# A nanobody against a Proteinivoraceae UPF0102 protein

The starting design is a 124-residue nanobody that sits against a helix and a strand of the UPF0102 protein SAMN03080614_10395 from Proteinivoraceae. All structures and binding changes here come from computational prediction, not measurement.

Target sequence: MNKQQLAKNGEDIAAQYLQSQGLILIRKNFRCKLGEIDLILQDKETIVFCEVKTRTNLKFGDPLEAIDKKKLNKLVKLAQYYLITEKNNNPFRIDCVGIYIQGEDYFINWIKNCTL

Starting design: QVQLVESGGGLVQPGGSLRLSCAASGFTISDYNMAWFRQAPGKEREGVSWLFTALNRTTYVDSVKDRFTISRHNANNTVYLQMNMLKPEDTAIYYCAAIPRFLISKNRGKYDYWGQGTQVTVSS

The predicted pose of the binder on its target:
Amino acid sequence: MNKQQLAKNGEDIAAQYLQSQGLILIRKNFRCKLGEIDLILQDKETIVFCEVKTRTNLKFGDPLEAIDKKKLNKLVKLAQYYLITEKNNNPFRIDCVGIYIQGEDYFINWIKNCTL
Amino acid sequence: QVQLVESGGGLVQPGGSLRLSCAASGFTISDYNMAWFRQAPGKEREGVSWLFTALNRTTYVDSVKDRFTISRHNANNTVYLQMNMLKPEDTAIYYCAAIPRFLISKNRGKYDYWGQGTQVTVSS
Repeated sequence: MNKQQLAKNGEDIAAQYLQSQGLILIRKNFRCKLGEIDLILQDKETIVFCEVKTRTNLKFGDPLEAIDKKKLNKLVKLAQYYLITEKNNNPFRIDCVGIYIQGEDYFINWIKNCTL
Repeated sequence: QVQLVESGGGLVQPGGSLRLSCAASGFTISDYNMAWFRQAPGKEREGVSWLFTALNRTTYVDSVKDRFTISRHNANNTVYLQMNMLKPEDTAIYYCAAIPRFLISKNRGKYDYWGQGTQVTVSS
């Protein structure tokens, strides 16, 4: 499975997982001049912008690498741009979902509000 | 105390039907991926059906596809296995198993919680 297919599978799994937790999926793979957002969802009043990380070389319990400050700043700008464009005044947050794939097994790690 | 208790096994003729129940206590089944495994005499325990709550998805091994249906009833915290068109080769002890919803696996070695099993015998 090539890198592009692996990332798409991970994003599909993350979207299914978050929806099973009660979130409403708004958009996948939003793109604009500033960059791209993997998943956009709604958690009650809050708009959730979610970064999905898919890994095949980690095991359950291995730490996920942190989103670096540069990527985080970019995500915040993208989220603000999206909300302005959609004329949406709701609060937002940025989440991260790690999808660990080992053979046919998946481990899912969801970190809410990973801007802290 | 976490418990899984299977029931509904028995003796049935080929072509018959049985419905197995797995009553869970000590946890809420909506927080877990649930599965049925079986073990025939002299064989290793093998997967039969999985209910991946995390993905809202059911799956089956090929040998039982279109004959068996896994389902759940959250209000009574119970998982079911409807078994139709039963064959002698379906004869086994059937086990209910659970794994936290964040881990999606068909591998028996990953399952944390197991019931005692219920015997299904298909014999003419």

Numbering runs sequentially along each chain, without an antibody scheme. The binder's CDR2 meets the helix: A54 rests on target Y17 and makes a backbone hydrogen bond to target S20, while L55 and R57 contact target Q16. In CDR3, R101 hydrogen-bonds to target S20, and residues 102 to 105 follow the strand, with F102 and I104 pairing their backbones with target I108 and Y106. Each mutant is made from the best design so far, called the working design, and changed positions always belong to the binder.

## The strand and helix contacts

The first mutant changes L to V at position 103, where leucine lies against target F107. Computed binding drops sharply, and the model cannot place the binder reliably. The shorter, branched valine may fit poorly in the loop as it stands.

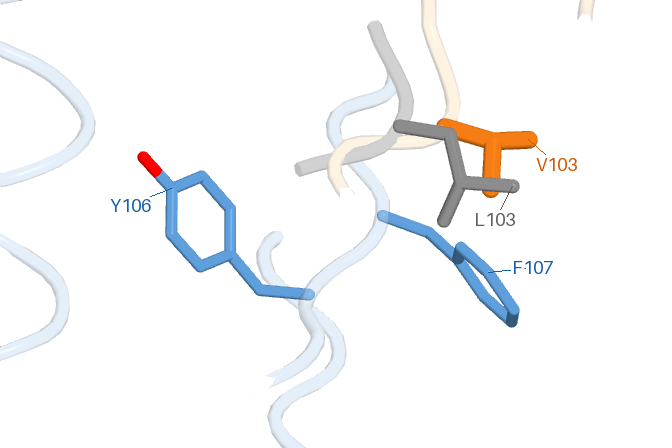
L to V at position 103 near target Y106 and F107, with the old side chain gray, the new one orange and target residues blue. Each close-up shows one of several predicted models, with close polar atoms joined by dashes; some don't hold up in repeat predictions, and the text doesn't count them.

Next, L to Q at position 55 comes with R to K at position 57. The leucine touches target Q16, and the arginine hydrogen-bonds to it. The pair ranks far worse, with no dependable pose. Both contacts may suffer, but their effects cannot be separated.

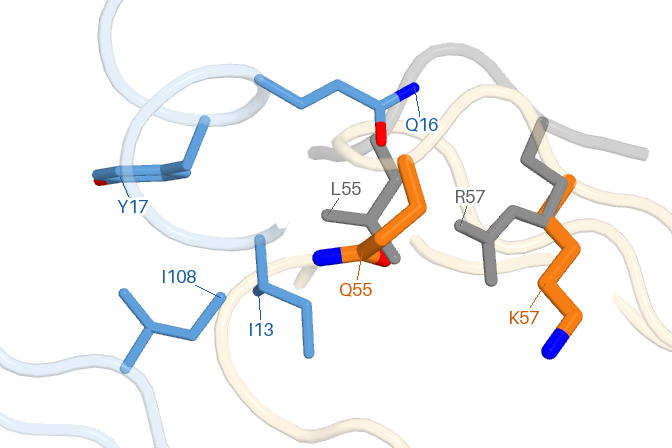
L to Q at position 55 and R to K at position 57, near target I13, Q16 and Y17.

S to T at position 105 replaces a serine that sits against target D105 and hydrogen-bonds to it. Predicted binding is much weaker, and the placement becomes uncertain. Threonine keeps a hydroxyl, so its extra methyl may crowd the site or misalign the bond.

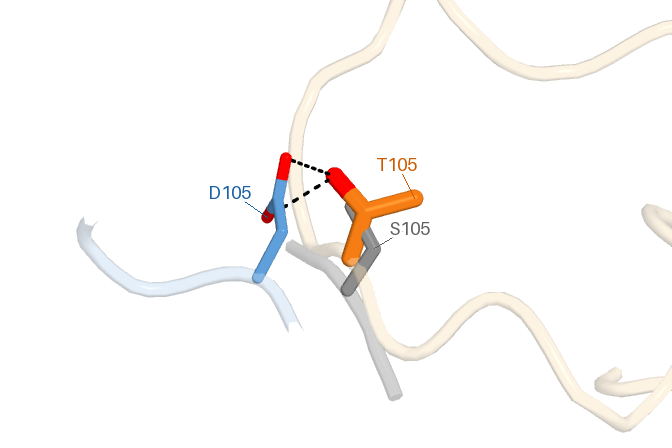
S to T at position 105, beside target D105.

Another mutant combines F to W at position 102 with N to F at position 107. Binder F102 contacts target F60 and F107 and pairs with the I108 backbone, while N107 only grazes target D105. It underperforms badly in silico, yielding no reliable complex. Added bulk at either position could be responsible.

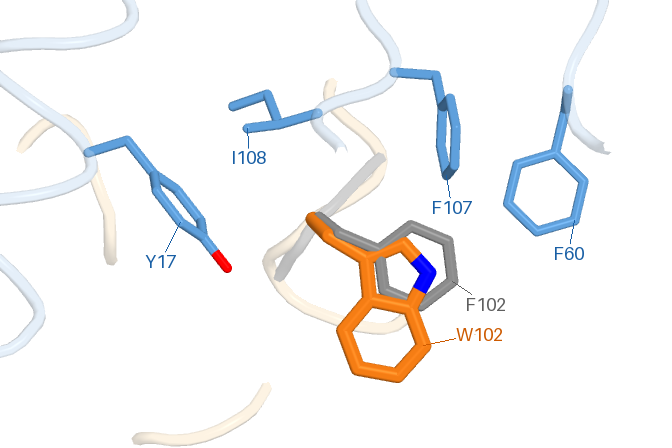
F to W at position 102, laid onto the earlier pose, with target Y17, F60, F107 and I108.

R to K at position 101 exchanges an arginine that hydrogen-bonds to both the backbone and side chain of target S20. Computed binding goes up, and this becomes the working design. Lysine keeps the bond to the backbone and lies against target Y17 and S20. Its slimmer tip probably settles against the helix more easily while keeping the positive charge.

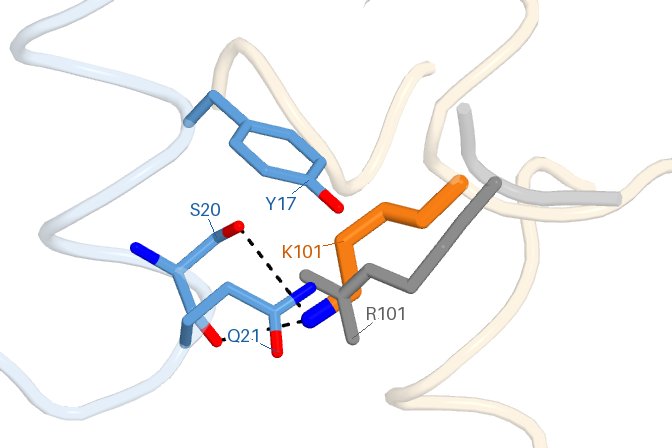
R to K at position 101, with target Y17, S20 and Q21.

## CDR3 along the strand and the CDR2 flank

With K101 in place, L to V at position 103 is tried again, the leucine still touching target F107. The mutant ranks far worse and has no trustworthy pose. The lysine evidently does not make up for this change.

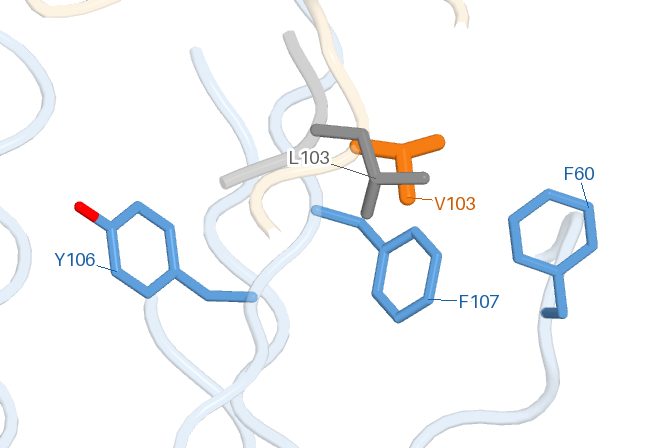
L to V at position 103, with target F60, Y106 and F107.

L to G at position 103 removes the side chain on target F107, while K to R at position 106 alters a residue that just brushes target D105. Predicted binding is far weaker, with no settled arrangement. Glycine may cost both nonpolar contact and loop rigidity, though it is not tested alone.

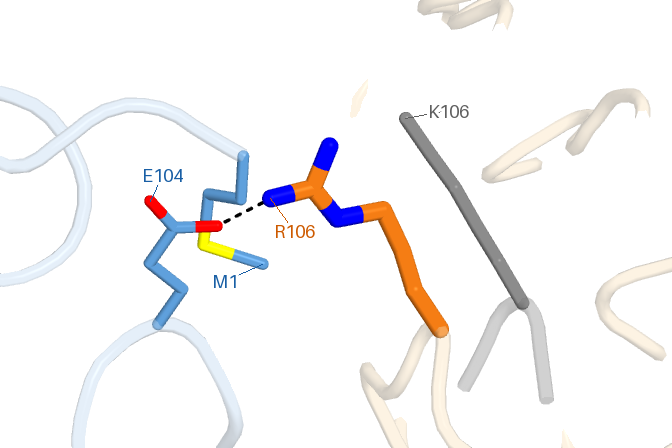
K to R at position 106, with target M1 and E104.

T to K at position 53 is paired with S to L at position 105. The threonine hardly reaches target S20, and the serine bonds to target D105. Computed binding falls steeply, leaving the pose in doubt. Leucine cannot supply the serine's hydrogen bond, and the long lysine may also interfere.

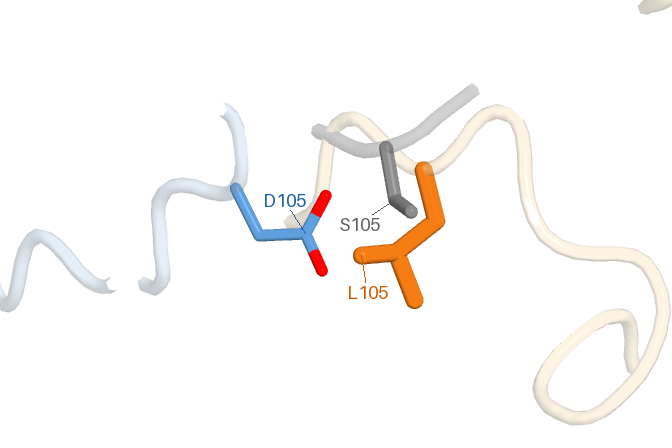
S to L at position 105, laid onto the earlier pose beside target D105.

L to P at position 103 and S to R at position 105 replace the residues touching target F107 and D105. The mutant ranks about the same, so the working design stays. The binder sits differently, however: P103 lies on target Y106 and forms a backbone hydrogen bond with I108, while R105 contacts target L64 and F107. These contacts may offset the lost ones, but they say little about what the original pose tolerates.

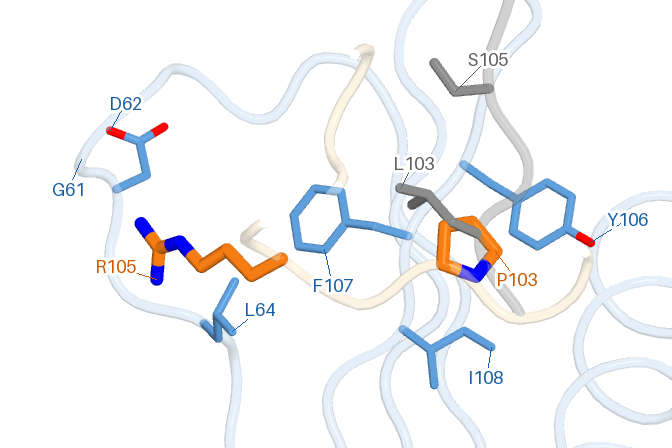
L to P at position 103 and S to R at position 105, with the old binder laid onto the new pose near target L64, Y106, F107 and I108.

T to S at position 53 trims the residue skimming target S20, and L to Y at position 103 enlarges the one on target F107. Together they underperform heavily in silico, without a credible pose. The tyrosine ring may be hard to accommodate among the target's aromatic residues, although this pair does not isolate it.

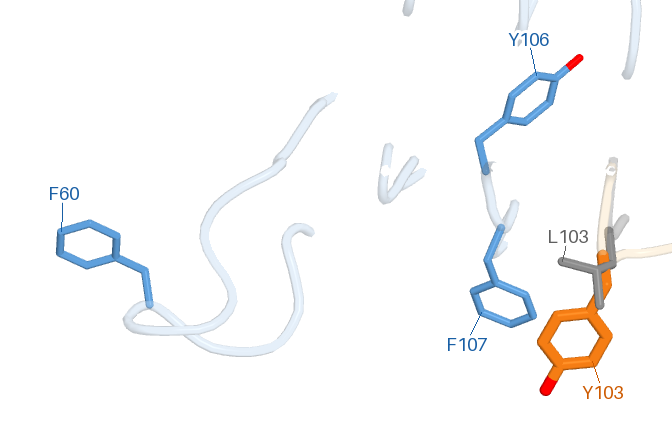
L to Y at position 103, with target F60, Y106 and F107.

The next mutant carries L to F at position 55 and I to Q at position 104. The leucine now touches target I13 and Q16, and the isoleucine meets target Y106 through both side chain and backbone. Predicted binding weakens greatly, and no clear pose emerges. Polar glutamine plausibly suits this nonpolar contact poorly, and the larger phenylalanine may contribute.

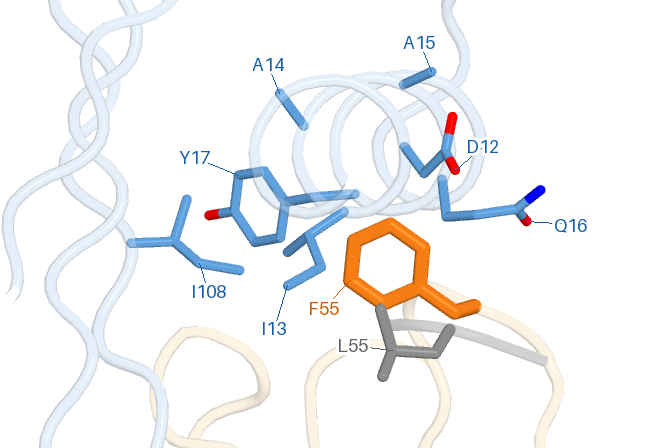
L to F at position 55, laid onto the earlier pose near target I13, Q16 and Y17.

K to G at position 101 accompanies S to G at position 105. The lysine contacts target Y17 and S20, and the serine bonds to target D105. This mutant ranks far worse and cannot be placed with confidence. Losing both side chains probably removes anchors and loosens the loop.

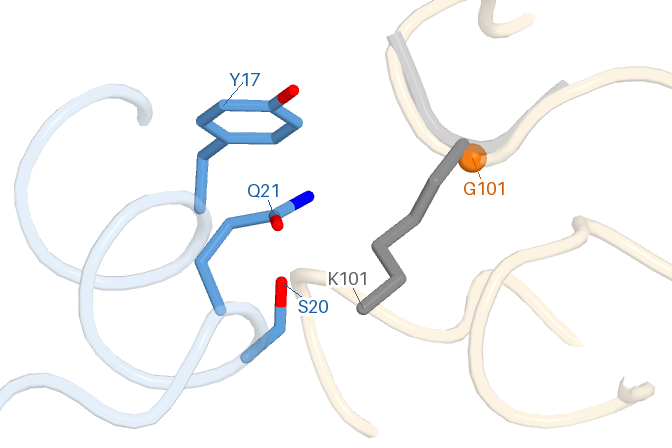
K to G at position 101, laid onto the earlier pose with target Y17, S20 and Q21.

L to T at position 103 is combined with K to R at position 106. The leucine rests on target F107, and the lysine has only a marginal contact with target D105. Computed binding goes down markedly, with the pose unresolved. Threonine branches like valine and may share its difficulty in this loop, though arginine could also matter.

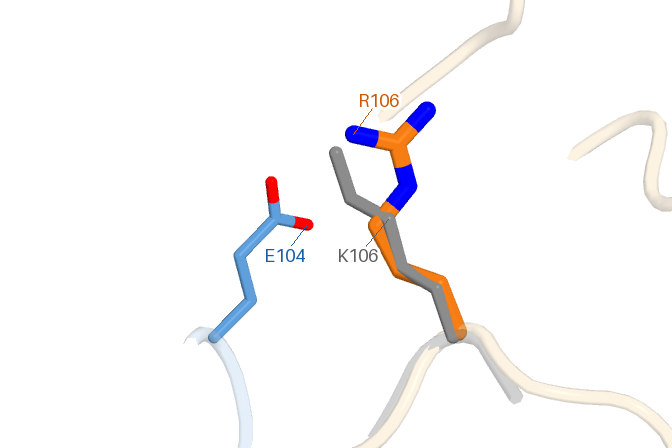
K to R at position 106, laid onto the earlier pose near target E104.

## Around target Y17 and F107

T to S at position 53 now comes with F to T at position 102. Binder T53 grazes target S20, while F102 lies against target Y17, F107 and I108 and pairs with the I108 backbone. The mutant outperforms the working design in silico, and both changes carry forward. S53 remains peripheral, and T102 keeps the backbone bond and the contacts with target Y17 and F107. A large ring is apparently unnecessary here. Threonine's preference for extended strands may help, but neither change can take sole credit.

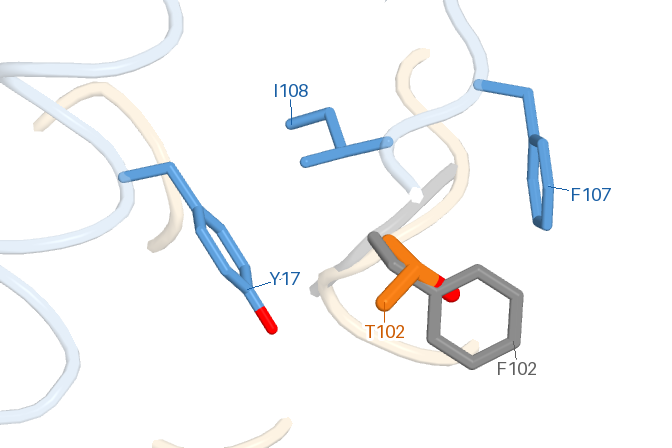
F to T at position 102, with target Y17, F107 and I108.

F to W at position 52 is paired with L to V at position 103. The phenylalanine has no consistent target contact, and the leucine now rests on target F60. Predicted binding is stronger, making this the working design. W52 also lacks a steady contact, while V103 meets target F107. Binder T102 and I104 gain packing against target I108, and K101 shifts its packing from target S20 to Q21.

Valine at 103 ranked far worse twice before, so its effect appears to depend on its surroundings. The smaller neighbor at 102 may let it fit, or W52 may influence the loop indirectly. The contacts do not settle which.

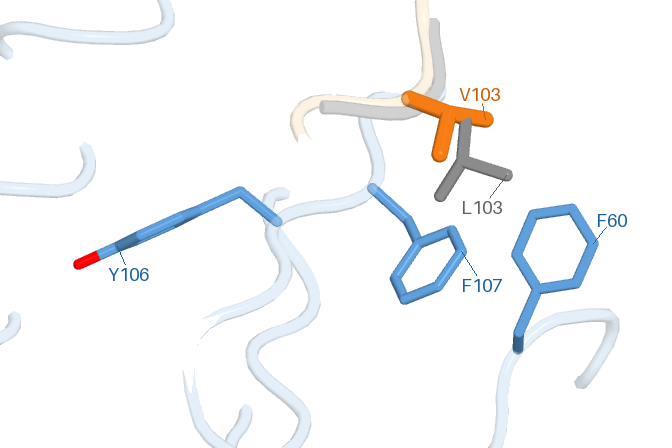
L to V at position 103, beside target F60, Y106 and F107.

## The hydrogen-bonding positions of CDR3

T to V at position 102 comes with S to D at position 105. The threonine touches target Y17 and I108 and pairs with the I108 backbone, and the serine bonds to target D105. The mutant ranks far worse, with no reliable placement. The new aspartate is likely repelled by the target's, and losing the hydroxyl at 102 may add to the cost.

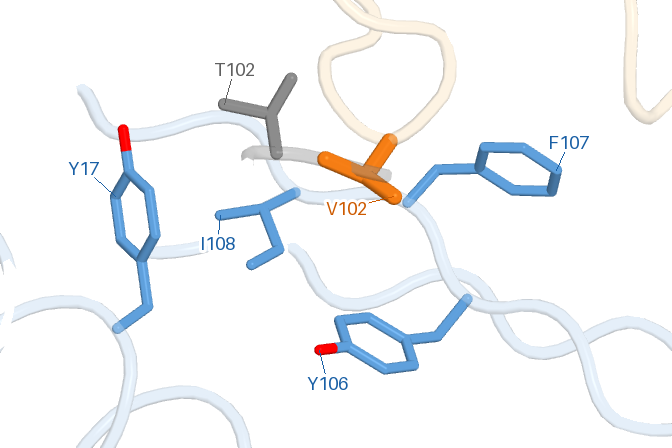
T to V at position 102, with target Y17, Y106, F107 and I108.

K to P at position 101 replaces a lysine that lies along target Y17 and Q21 and hydrogen-bonds to the backbone and side chain of target S20. Computed binding drops a long way. Proline retains only the Y17 contact, and binder I104 loses its packing on target I108. The missing hydrogen bonds and a constrained backbone are likely causes.

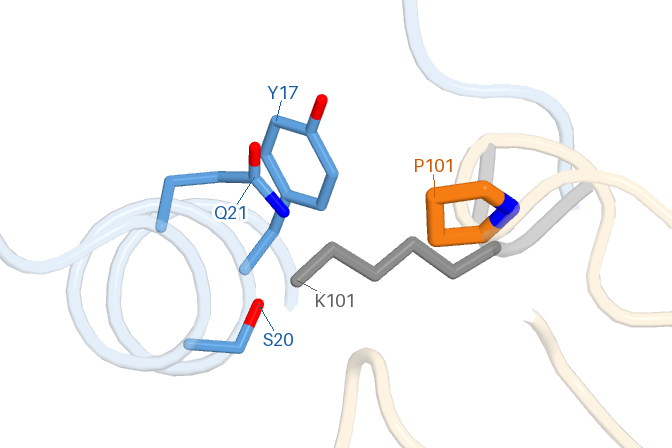
K to P at position 101, with target Y17, S20 and Q21.

L to F at position 55 is joined by I to V at position 104. The leucine touches target I13, while the isoleucine contacts target Y106 and I108 and pairs with the Y106 backbone. Predicted binding is much weaker. F55 reaches target I13, Q16 and Y106, but binder A54 loses its backbone bond with target Y17. V104 keeps its hold on target Y106 and no longer reaches I108. The ring may displace CDR2 while valine leaves a gap, so broader contact at one residue need not help overall.

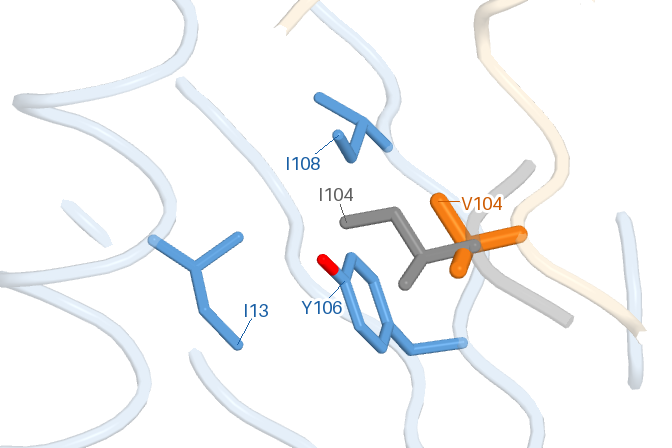
I to V at position 104, with target I13, Y106 and I108.

S to Y at position 105 puts an aromatic ring in place of the serine bonded to target D105. The mutant underperforms by a wide margin in silico, and its pose is uncertain. As with threonine, a hydroxyl alone seems insufficient, which suggests that small size matters in this arrangement.

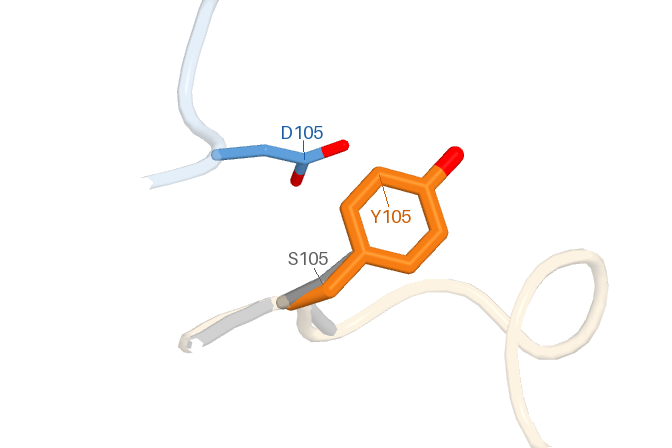
S to Y at position 105, laid onto the earlier pose beside target D105.

## The whole interface

The best design carries F to W at position 52, T to S at position 53, R to K at position 101, F to T at position 102 and L to V at position 103. It ranks far better than the start, and its interface is predicted with confidence.

Final design: QVQLVESGGGLVQPGGSLRLSCAASGFTISDYNMAWFRQAPGKEREGVSWLWSALNRTTYVDSVKDRFTISRHNANNTVYLQMNMLKPEDTAIYYCAAIPKTVISKNRGKYDYWGQGTQVTVSS

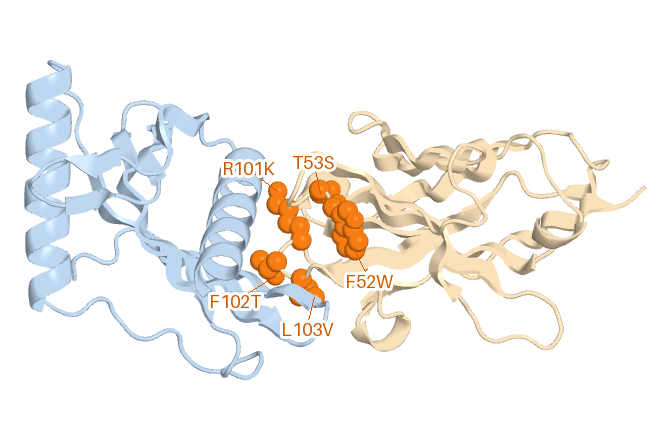
The final complex, with the target pale blue, the binder pale orange and side chains that differ from the start as orange spheres.

The predictions favor a CDR3 that runs along the target strand, with binder positions 102 and 104 pairing their backbones with target I108 and Y106. Compact threonine suits 102, and isoleucine at 104 offers enough nonpolar reach to touch both partners. Position 103 favors a modest aliphatic side chain against target F107: leucine in the earlier designs, and valine only in the design that also has W52, S53 and T102.

At the ends of this stretch, the predictions favor lysine at 101, lying along target Y17 and Q21 while bonding to S20, and a small serine at 105 for target D105. CDR2 supports the helix contact through the backbone bond from A54 to target Y17 and the leucine at 55 against target I13.

The clearest things to avoid in this modelled pose are proline at 101 and larger side chains at 105, where arginine breaks even only alongside P103 and in a different pose. Paired changes also argue, less directly, against glycine along this stretch, an acid facing target D105, a shorter or polar residue at 104, and extra aromatic bulk at 55, 102 or 103.